# Reading a two-helix acidic face: a nanobody design review for a CheY-like receiver domain

The target is a response regulator from Flavobacteriaceae, with a CheY-like receiver domain and an HTH DNA-binding domain; the sequence used may cover only one domain. Receiver domains of this type typically take a phosphate from a partner kinase to switch signalling on or off.

The site is chemically mixed. One helix offers I40, E41, L43, D44 and K47, and a second offers E71, A75, K78 and L79. Beside them lie the strand residues S35 and F36 and the loop residues N37, N38, I66 and I67. Greasy patches are therefore small and broken up by charge, mostly negative, with two lysines among the acids. A binder has to cover the grease without stranding the charges.

The binder is a nanobody, numbered sequentially along the chain shown. All structures and binding effects described here are outputs of computer models, not laboratory findings.

Target sequence: MKTINAICLIDDDPITIFSVKKLIEVTKITQQVISFNNGIEALDYYKNTSTELFPTLILLDLNMPIIDGWEFIDAFSKLEISKKTFIYILTSSINPEDIKKVDEYDKKHPFSIKHLIKPVTKEKLNELAISICN

Starting nanobody, the first baseline: QVQLQESGGGLVQPGGSLRLSCAASGSVSSINSMGWYRQAPGKQREQVATILSFGMAFYADSVKGRFTISRDNAKNTVYLQMNSLKPEDTAVYYCNARVLGRDGDADESWGQGTQVTVSS

Folding the sequences together gives this model.
């Protein structure tokens, strides 16, 4: 079974980071999870890591201090990452405006942008991994 | 440890300009980002501008188009060019530096602040 090389988890809530990391570990969809509590540190990591090693999947919260999730995506696009990257925005509701904006961002960028509705579950993570690895 | 020293504050009329400087010393090679925050009397400290080690910059909505943050990596110094100043910009301005901690948390260093007063 193909797996994801690494998952980058960006969320300012330490409880969310802990619980999502545990769910990812149980699914075995990846060997490595790297987490950041703000988008600035994640951008710095991607800038300073070799392309072969950087995570191809980003799980991204929208409501974060310093820069929000939308600002992170815009900044990430300016890094000119050549490796195919998948961004899944973690949202707590089916807010139509947020879902519409996800669609618009996905059309505008060379990398994939989707949403994943909370709560994060093993089933949702497995479905996501099948979509990315196939 | 990172030490930060601000300069460049002062009194200026509305519509005027100021340039703030912040020089970093100590363990400067580990800095992930530098930036400016401000605190007006009776208000919480708020982000103004942040610049990453590779030059990418972010601004609060209230200052976009008027303020520019820049970085001189050779001098480990950041600058805040403040144009079209308004009375609402009156505050103590603090320089901030962030270093990525062992657990993914950022360790922060703060300057002592420099007063900016915009008044006719």

## G101->T

G101->T vs. the baseline (predicted binding): large advantage to the variant. Position 101 is in CDR3. The starting design had no reliably predicted pose, so there is no earlier contact to compare, and in the new model T101 made no lasting contact with the target. The contacts do not explain the gain. One possible inference is that threonine, less flexible than glycine, steadied the loop. T101 was carried forward into the new baseline.

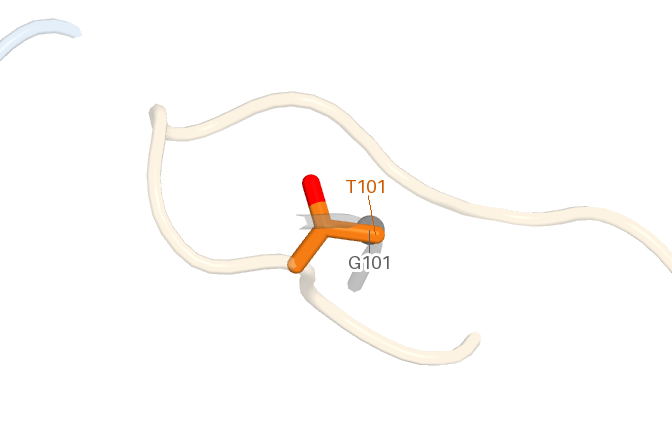
Close-up of G101->T, with the old side chain in gray and the new one in orange; no target residue is close enough to be drawn. These views use one predicted model apiece and draw its polar contacts as dashes; the description keeps to bonds found in a majority of the models.

## T50->F/R98->Q/D103->H

The way I see it, T50->F/R98->Q/D103->H was a large predicted loss for binding. In the baseline, T50 in CDR2 rested against the target's I66. R98 in CDR3 formed a salt bridge with E41 and also lay against I66, while D103, in the same loop, only grazed S35. The variant's pose was too uncertain to read new contacts from. Glutamine carries no charge, so a lost salt bridge with E41 is a likely contributor, though the three replacements cannot be separated. The baseline stood.

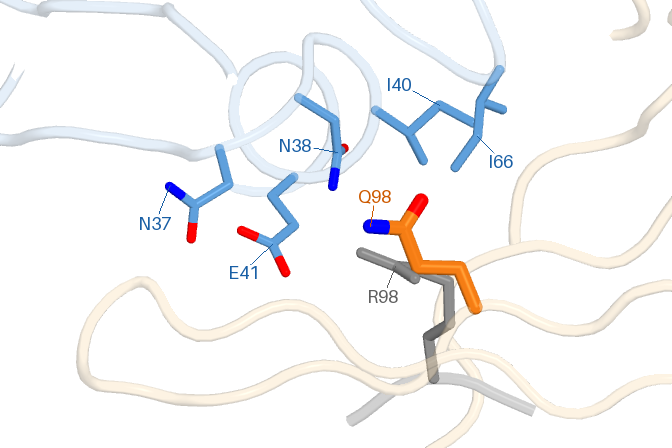
Close-up of R98->Q, with the target's N37, N38, I40, E41 and I66.

## S33->P/R98->T/G104->H

Following S33->P/R98->T/G104->H, the modelled binder–target complex showed strongly impaired binding. S33 in CDR1 had made slight contact with I40 and E41, and G104 in CDR3 had lightly touched S35, F36 and N37. R98 again supplied the salt bridge with E41 and the contact with I66. No trustworthy pose emerged for the variant. Threonine is neutral and shorter than arginine, so it could not be expected to replace that charge pairing; how much the other two replacements cost is unknown. The baseline was kept.

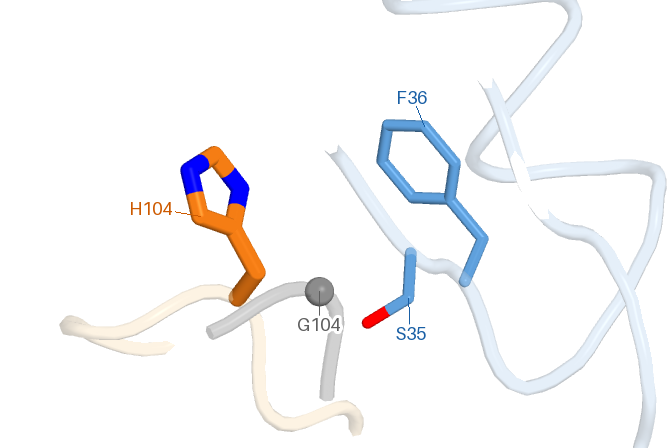
Close-up of G104->H, with the target's S35 and F36.

## F54->E

Tried F54->E; binding to the target dropped sharply, per model. F54 in CDR2 had lain against K47 and L79, covering the greasy part of the second helix and the lysine opposite. The variant could not be placed with confidence, so any contact made by E54 is unknown. Glutamate could in principle attract K47, but it is a poor partner for L79, and the likely inference is that losing the greasy aromatic surface mattered more. The baseline kept F54.

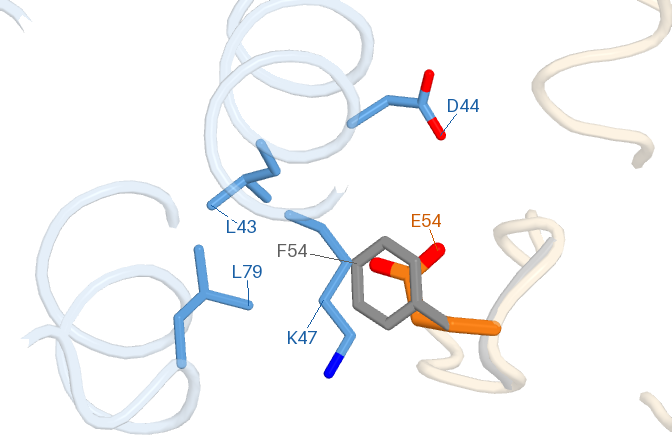
Close-up of F54->E, laid onto the earlier design's pose, with the target's L43, D44, K47 and L79.

## N32->S/L100->G

N32->S/L100->G vs. the baseline (predicted binding): advantage to the variant. In CDR1, N32 had rested against D44, whereas S32 made a hydrogen bond to E41. In CDR3, L100 had sat against F36 and E41, and G100 kept only a faint contact with E41. Elsewhere, the binder's S33 settled against I40 and M56 against K78, while F58 lost its contact with I40. Greasy leucine may have been a poor neighbor for acidic E41, but the pair was tested together, so neither replacement earns the credit alone. Both were carried into the new baseline.

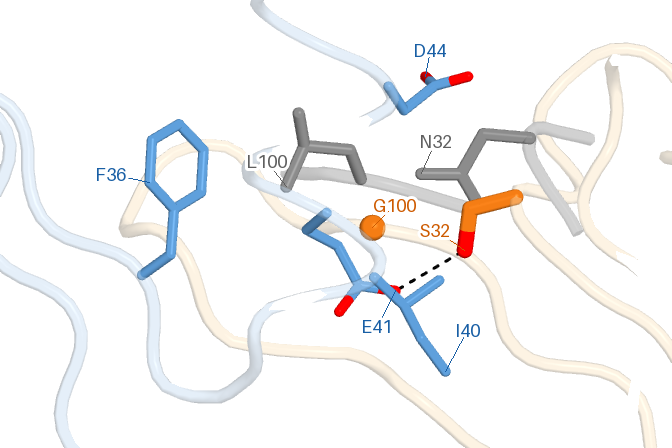
Close-up of N32->S/L100->G, with the target's F36, I40, E41 and D44.

## V99->R

The way I see it, V99->R was a predicted loss for binding. V99 in CDR3 had no lasting contact with the target, and R99 gained only a marginal one with E41. Around it, the binder's F58 reached I40 and R102 reached Y45. Against that, S33 lost I40, R98 lost its salt bridge with E41, and G104 lost a backbone-to-backbone hydrogen bond with N37. A plausible reading is that a long, charged side chain in place of a compact greasy one disturbed the loop. V99 stayed in the baseline.

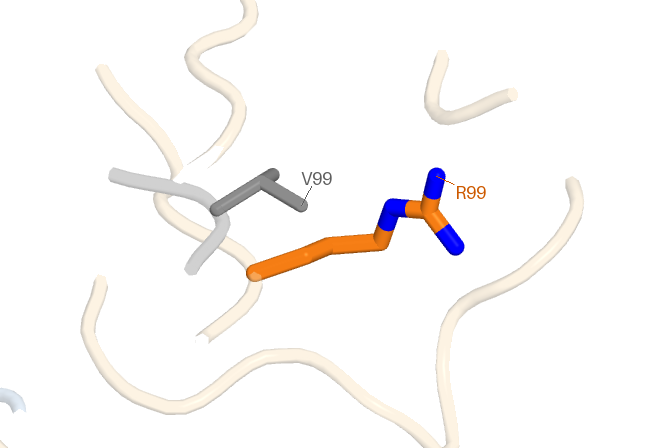
Close-up of V99->R; no target residue is close enough to be drawn.

## R98->G/V99->R

Following R98->G/V99->R, the modelled binder–target complex showed strongly impaired binding. R98 had paired with E41 and lain against I66; G98 held no lasting contact. R99, one position along, only brushed E41, so it did not take over the lost role. F58 gained I40, but S33 lost I40, F54 lost L43, and G104 lost its backbone hydrogen bond with N37. Glycine has no side chain to carry a charge, which probably contributed, though this pair does not isolate it. The baseline was unchanged.

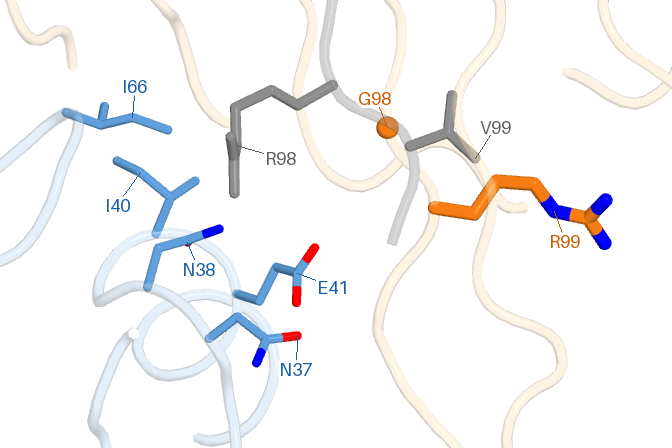
Close-up of R98->G/V99->R, with the target's N37, N38, I40, E41 and I66.

## F58->N/G104->R

Tried F58->N/G104->R; binding to the target dropped sharply, per model. F58 in CDR2 had covered I67, E71 and A75, while G104 in CDR3 had joined its backbone to that of N37 through a hydrogen bond. The variant gave no dependable pose, so its contacts cannot be listed. Asparagine is smaller and more polar than phenylalanine, a likely poor match for I67 and A75, but the arginine at 104 may have been as costly. Both original residues were retained.

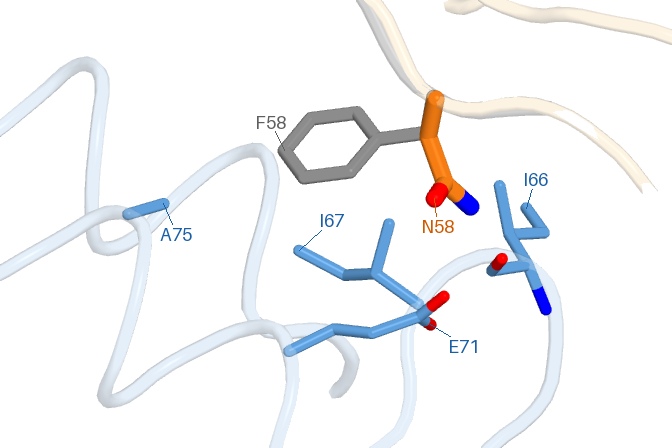
Close-up of F58->N, laid onto the earlier design's pose, with the target's I66, I67, E71 and A75.

## V28->T/S32->N/D105->S

V28->T/S32->N/D105->S vs. the baseline (predicted binding): advantage to the variant. Position 28 in CDR1 had no lasting target contact before or after. N32, the starting residue restored, kept the hydrogen bond to E41 and added contact with D44. In CDR3, S105 kept the hydrogen bond to N37 but lost the closer contact D105 had made with it. The binder's S53 also lost a hydrogen bond to D44. Removing an acid from a binder facing a largely acidic surface may have helped, but the three replacements were not separated. All three entered the new baseline.

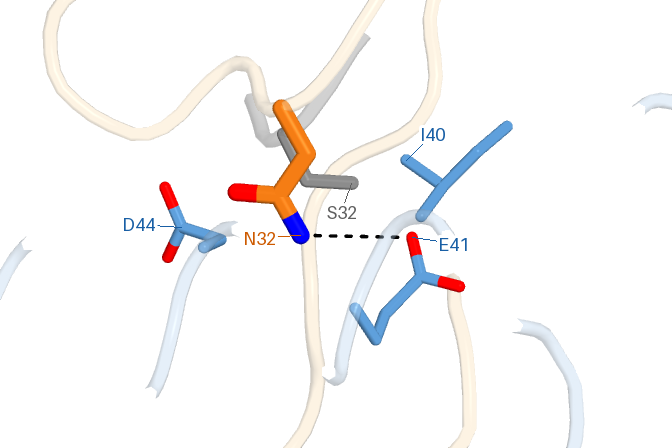
Close-up of S32->N, with the target's I40, E41 and D44.

## N32->L/F54->Y/D103->N

The way I see it, N32->L/F54->Y/D103->N was a large predicted loss for binding. N32 had held E41 by a hydrogen bond and rested against D44. F54 had covered L43, K47 and L79, and D103 had just reached S35. The variant's pose was not reliable enough to show what replaced these contacts. Leucine cannot hydrogen-bond through its side chain, so it was probably a poor substitute beside two acids; the share due to Y54 or N103 is unknown. The baseline remained in place.

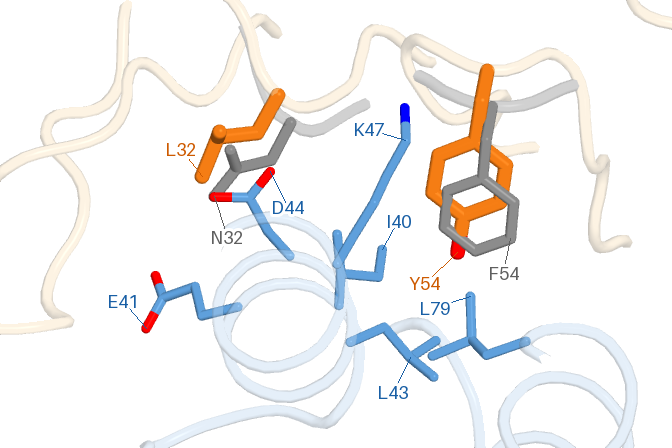
Close-up of N32->L/F54->Y, with the target's I40, E41, L43, D44, K47 and L79.

## V99->R on the updated baseline

Following V99->R, the modelled binder–target complex showed strongly impaired binding. This was the earlier replacement in a new background, now with T28, N32 and S105. Neither V99 nor R99 made lasting contact with the target, and the one recorded loss was the hydrogen bond between the binder's S105 and N37. That seems too little to account for so large a drop. Disturbance of the loop by a bulky charged side chain remains a reasonable inference, not a demonstrated cause. V99 was kept.

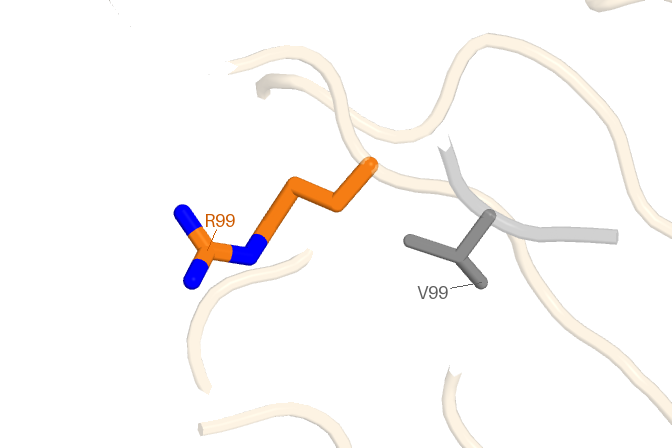
Close-up of V99->R in the updated baseline; no target residue is close enough to be drawn.

## N32->S/R98->G

Tried N32->S/R98->G; binding to the target dropped sharply, per model. S32 reproduced the contacts of N32, a hydrogen bond to E41 and a touch against D44. G98 kept only a trace of contact with E41, without the salt bridge or the contact with I66. L52 gained L43, S53 gained a hydrogen bond to D44, and F58 gained I40 but lost E71. S33 lost I40, and S105 lost its hydrogen bond to N37. The missing positive charge at 98 is the likelier cause, though the two replacements were made together. The baseline held.

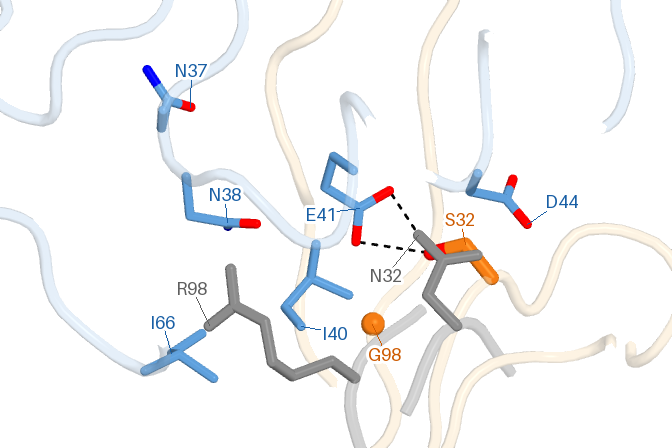
Close-up of N32->S/R98->G, with the target's N37, N38, I40, E41, D44 and I66.

## S33->Q/G104->S

S33->Q/G104->S vs. the baseline (predicted binding): large advantage to the baseline. S33 had rested against I40, and G104 had kept its backbone hydrogen bond with N37. No pose of the variant could be trusted, so the fate of both contacts is unknown. Each replacement added bulk where a small residue had fitted, which may have crowded the interface; the pair does not show which mattered more. S33 and G104 stayed.

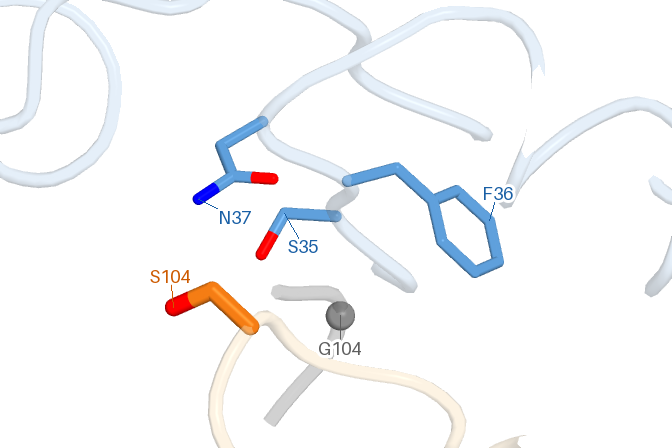
Close-up of G104->S, with the target's S35, F36 and N37.

## F58->Y

The way I see it, F58->Y was a predicted loss for binding. Y58 kept the ring and the same contacts as F58, against I67 and E71. The recorded difference lay elsewhere: the binder's S105 lost its hydrogen bond to N37. Tyrosine's added hydroxyl may have been unwelcome beside greasy I67, but the contacts at position 58 do not show this directly. F58 remained in the baseline.

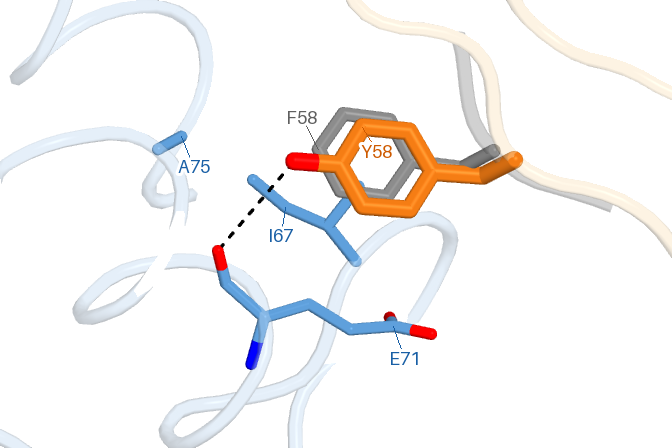
Close-up of F58->Y, with the target's I67, E71 and A75.

## T50->A/F58->I

Following T50->A/F58->I, the modelled binder–target complex showed strongly impaired binding. T50 had lain against I66, and F58 against I67 and E71. With the variant's placement unresolved, neither new contact can be described. Isoleucine is greasy but lacks an aromatic ring, so it may have covered this patch less well; alanine's smaller size at 50 could also have contributed. The baseline retained both residues.

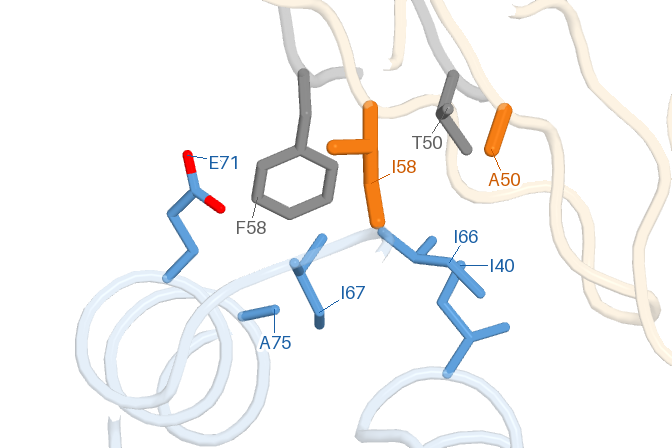
Close-up of T50->A/F58->I, with the target's I40, I66, I67, E71 and A75.

## R98->G/V99->R on the updated baseline

Tried R98->G/V99->R; binding to the target dropped sharply, per model. This pair, too, was repeated in the newer background. R98 had again bridged to E41 and rested against I66, while V99 had no lasting contact. The model offered no credible pose for the variant. Moving the positive charge one position along probably did not recreate the pairing with E41, although R99 had also been unfavorable by itself. The baseline was unchanged.

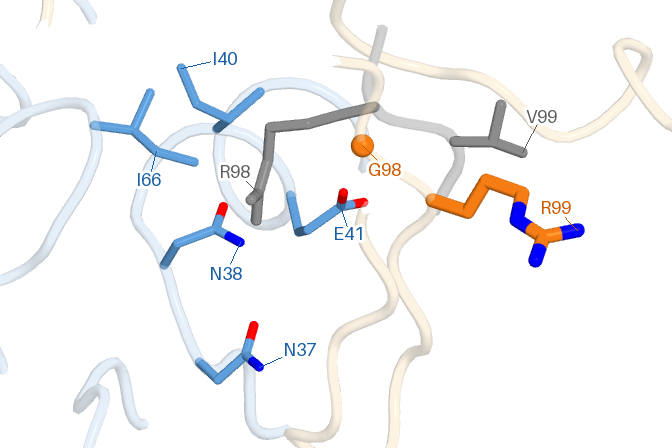
Close-up of R98->G/V99->R in the updated baseline, with the target's N37, N38, I40, E41 and I66.

## F54->H

F54->H vs. the baseline (predicted binding): large advantage to the baseline. F54 had covered L43, K47 and L79. H54 had no confidently modelled position, so its contacts are unknown. Histidine keeps an aromatic ring, but a smaller and more polar one, which was likely a weaker match for the two leucines. F54 stayed.

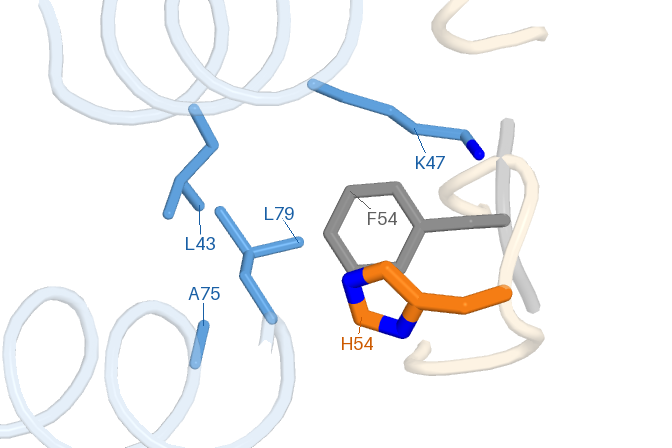
Close-up of F54->H, with the target's L43, K47, A75 and L79.

## The best design

The best-ranked design was the one that emerged from V28->T/S32->N/D105->S. Relative to the start it carried T28, G100, T101 and S105, with N32 back to its original identity. Its predicted advantage over the start was large, but its modelled interface deserves only moderate confidence.

Final nanobody: QVQLQESGGGLVQPGGSLRLSCAASGSTSSINSMGWYRQAPGKQREQVATILSFGMAFYADSVKGRFTISRDNAKNTVYLQMNSLKPEDTAVYYCNARVGTRDGSADESWGQGTQVTVSS

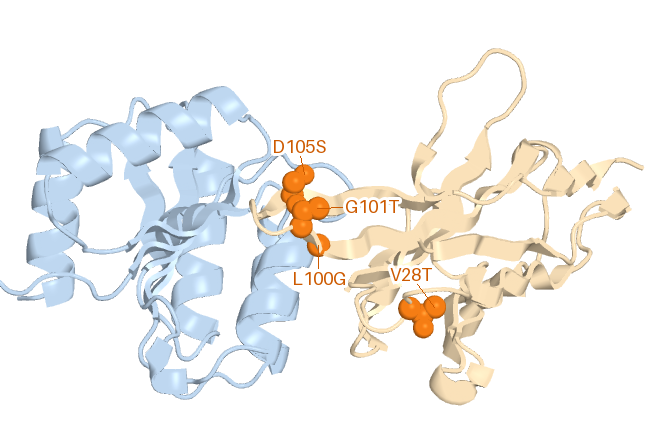
The whole final complex, with the target in pale blue, the binder in pale orange, and the side chains that differ from the start as orange spheres.

## What this target wants from a binder

The predictions favor a greasy aromatic CDR2. Phenylalanine at 54 covers L43, K47 and L79; glutamate and histidine there were each strongly unfavorable alone. Phenylalanine at 58 covers I67 and E71, and even tyrosine was predicted to be worse. Nearby, M56 meets A75 and K78, L52 meets I40, and T50 meets I66. The framework residue Q47 adds a side-chain hydrogen bond to the backbone of I66. Of these last four, only T50 was varied, and never alone.

Against the acids, the predictions favor a positive charge at 98, where arginine pairs with E41 and also lies against I66. Every design that removed it fared far worse, though always alongside other replacements. At 32, a small polar residue suits E41 and D44: asparagine and serine both made the hydrogen bond, while leucine appeared only in a failed combination. An arginine at 99 is best avoided, since it was unfavorable alone in two backgrounds.

Near I40 and N37, the predictions favor staying small. S33 and G104 gave way to larger residues only in combinations that fared far worse, so the caution is reasonable but not isolated. S105 keeps a hydrogen bond to N37 without adding another acid, and A106 rests against E41. Finally, T101 came with a large predicted gain and no target contact, a reminder that a loop residue may matter without touching the target.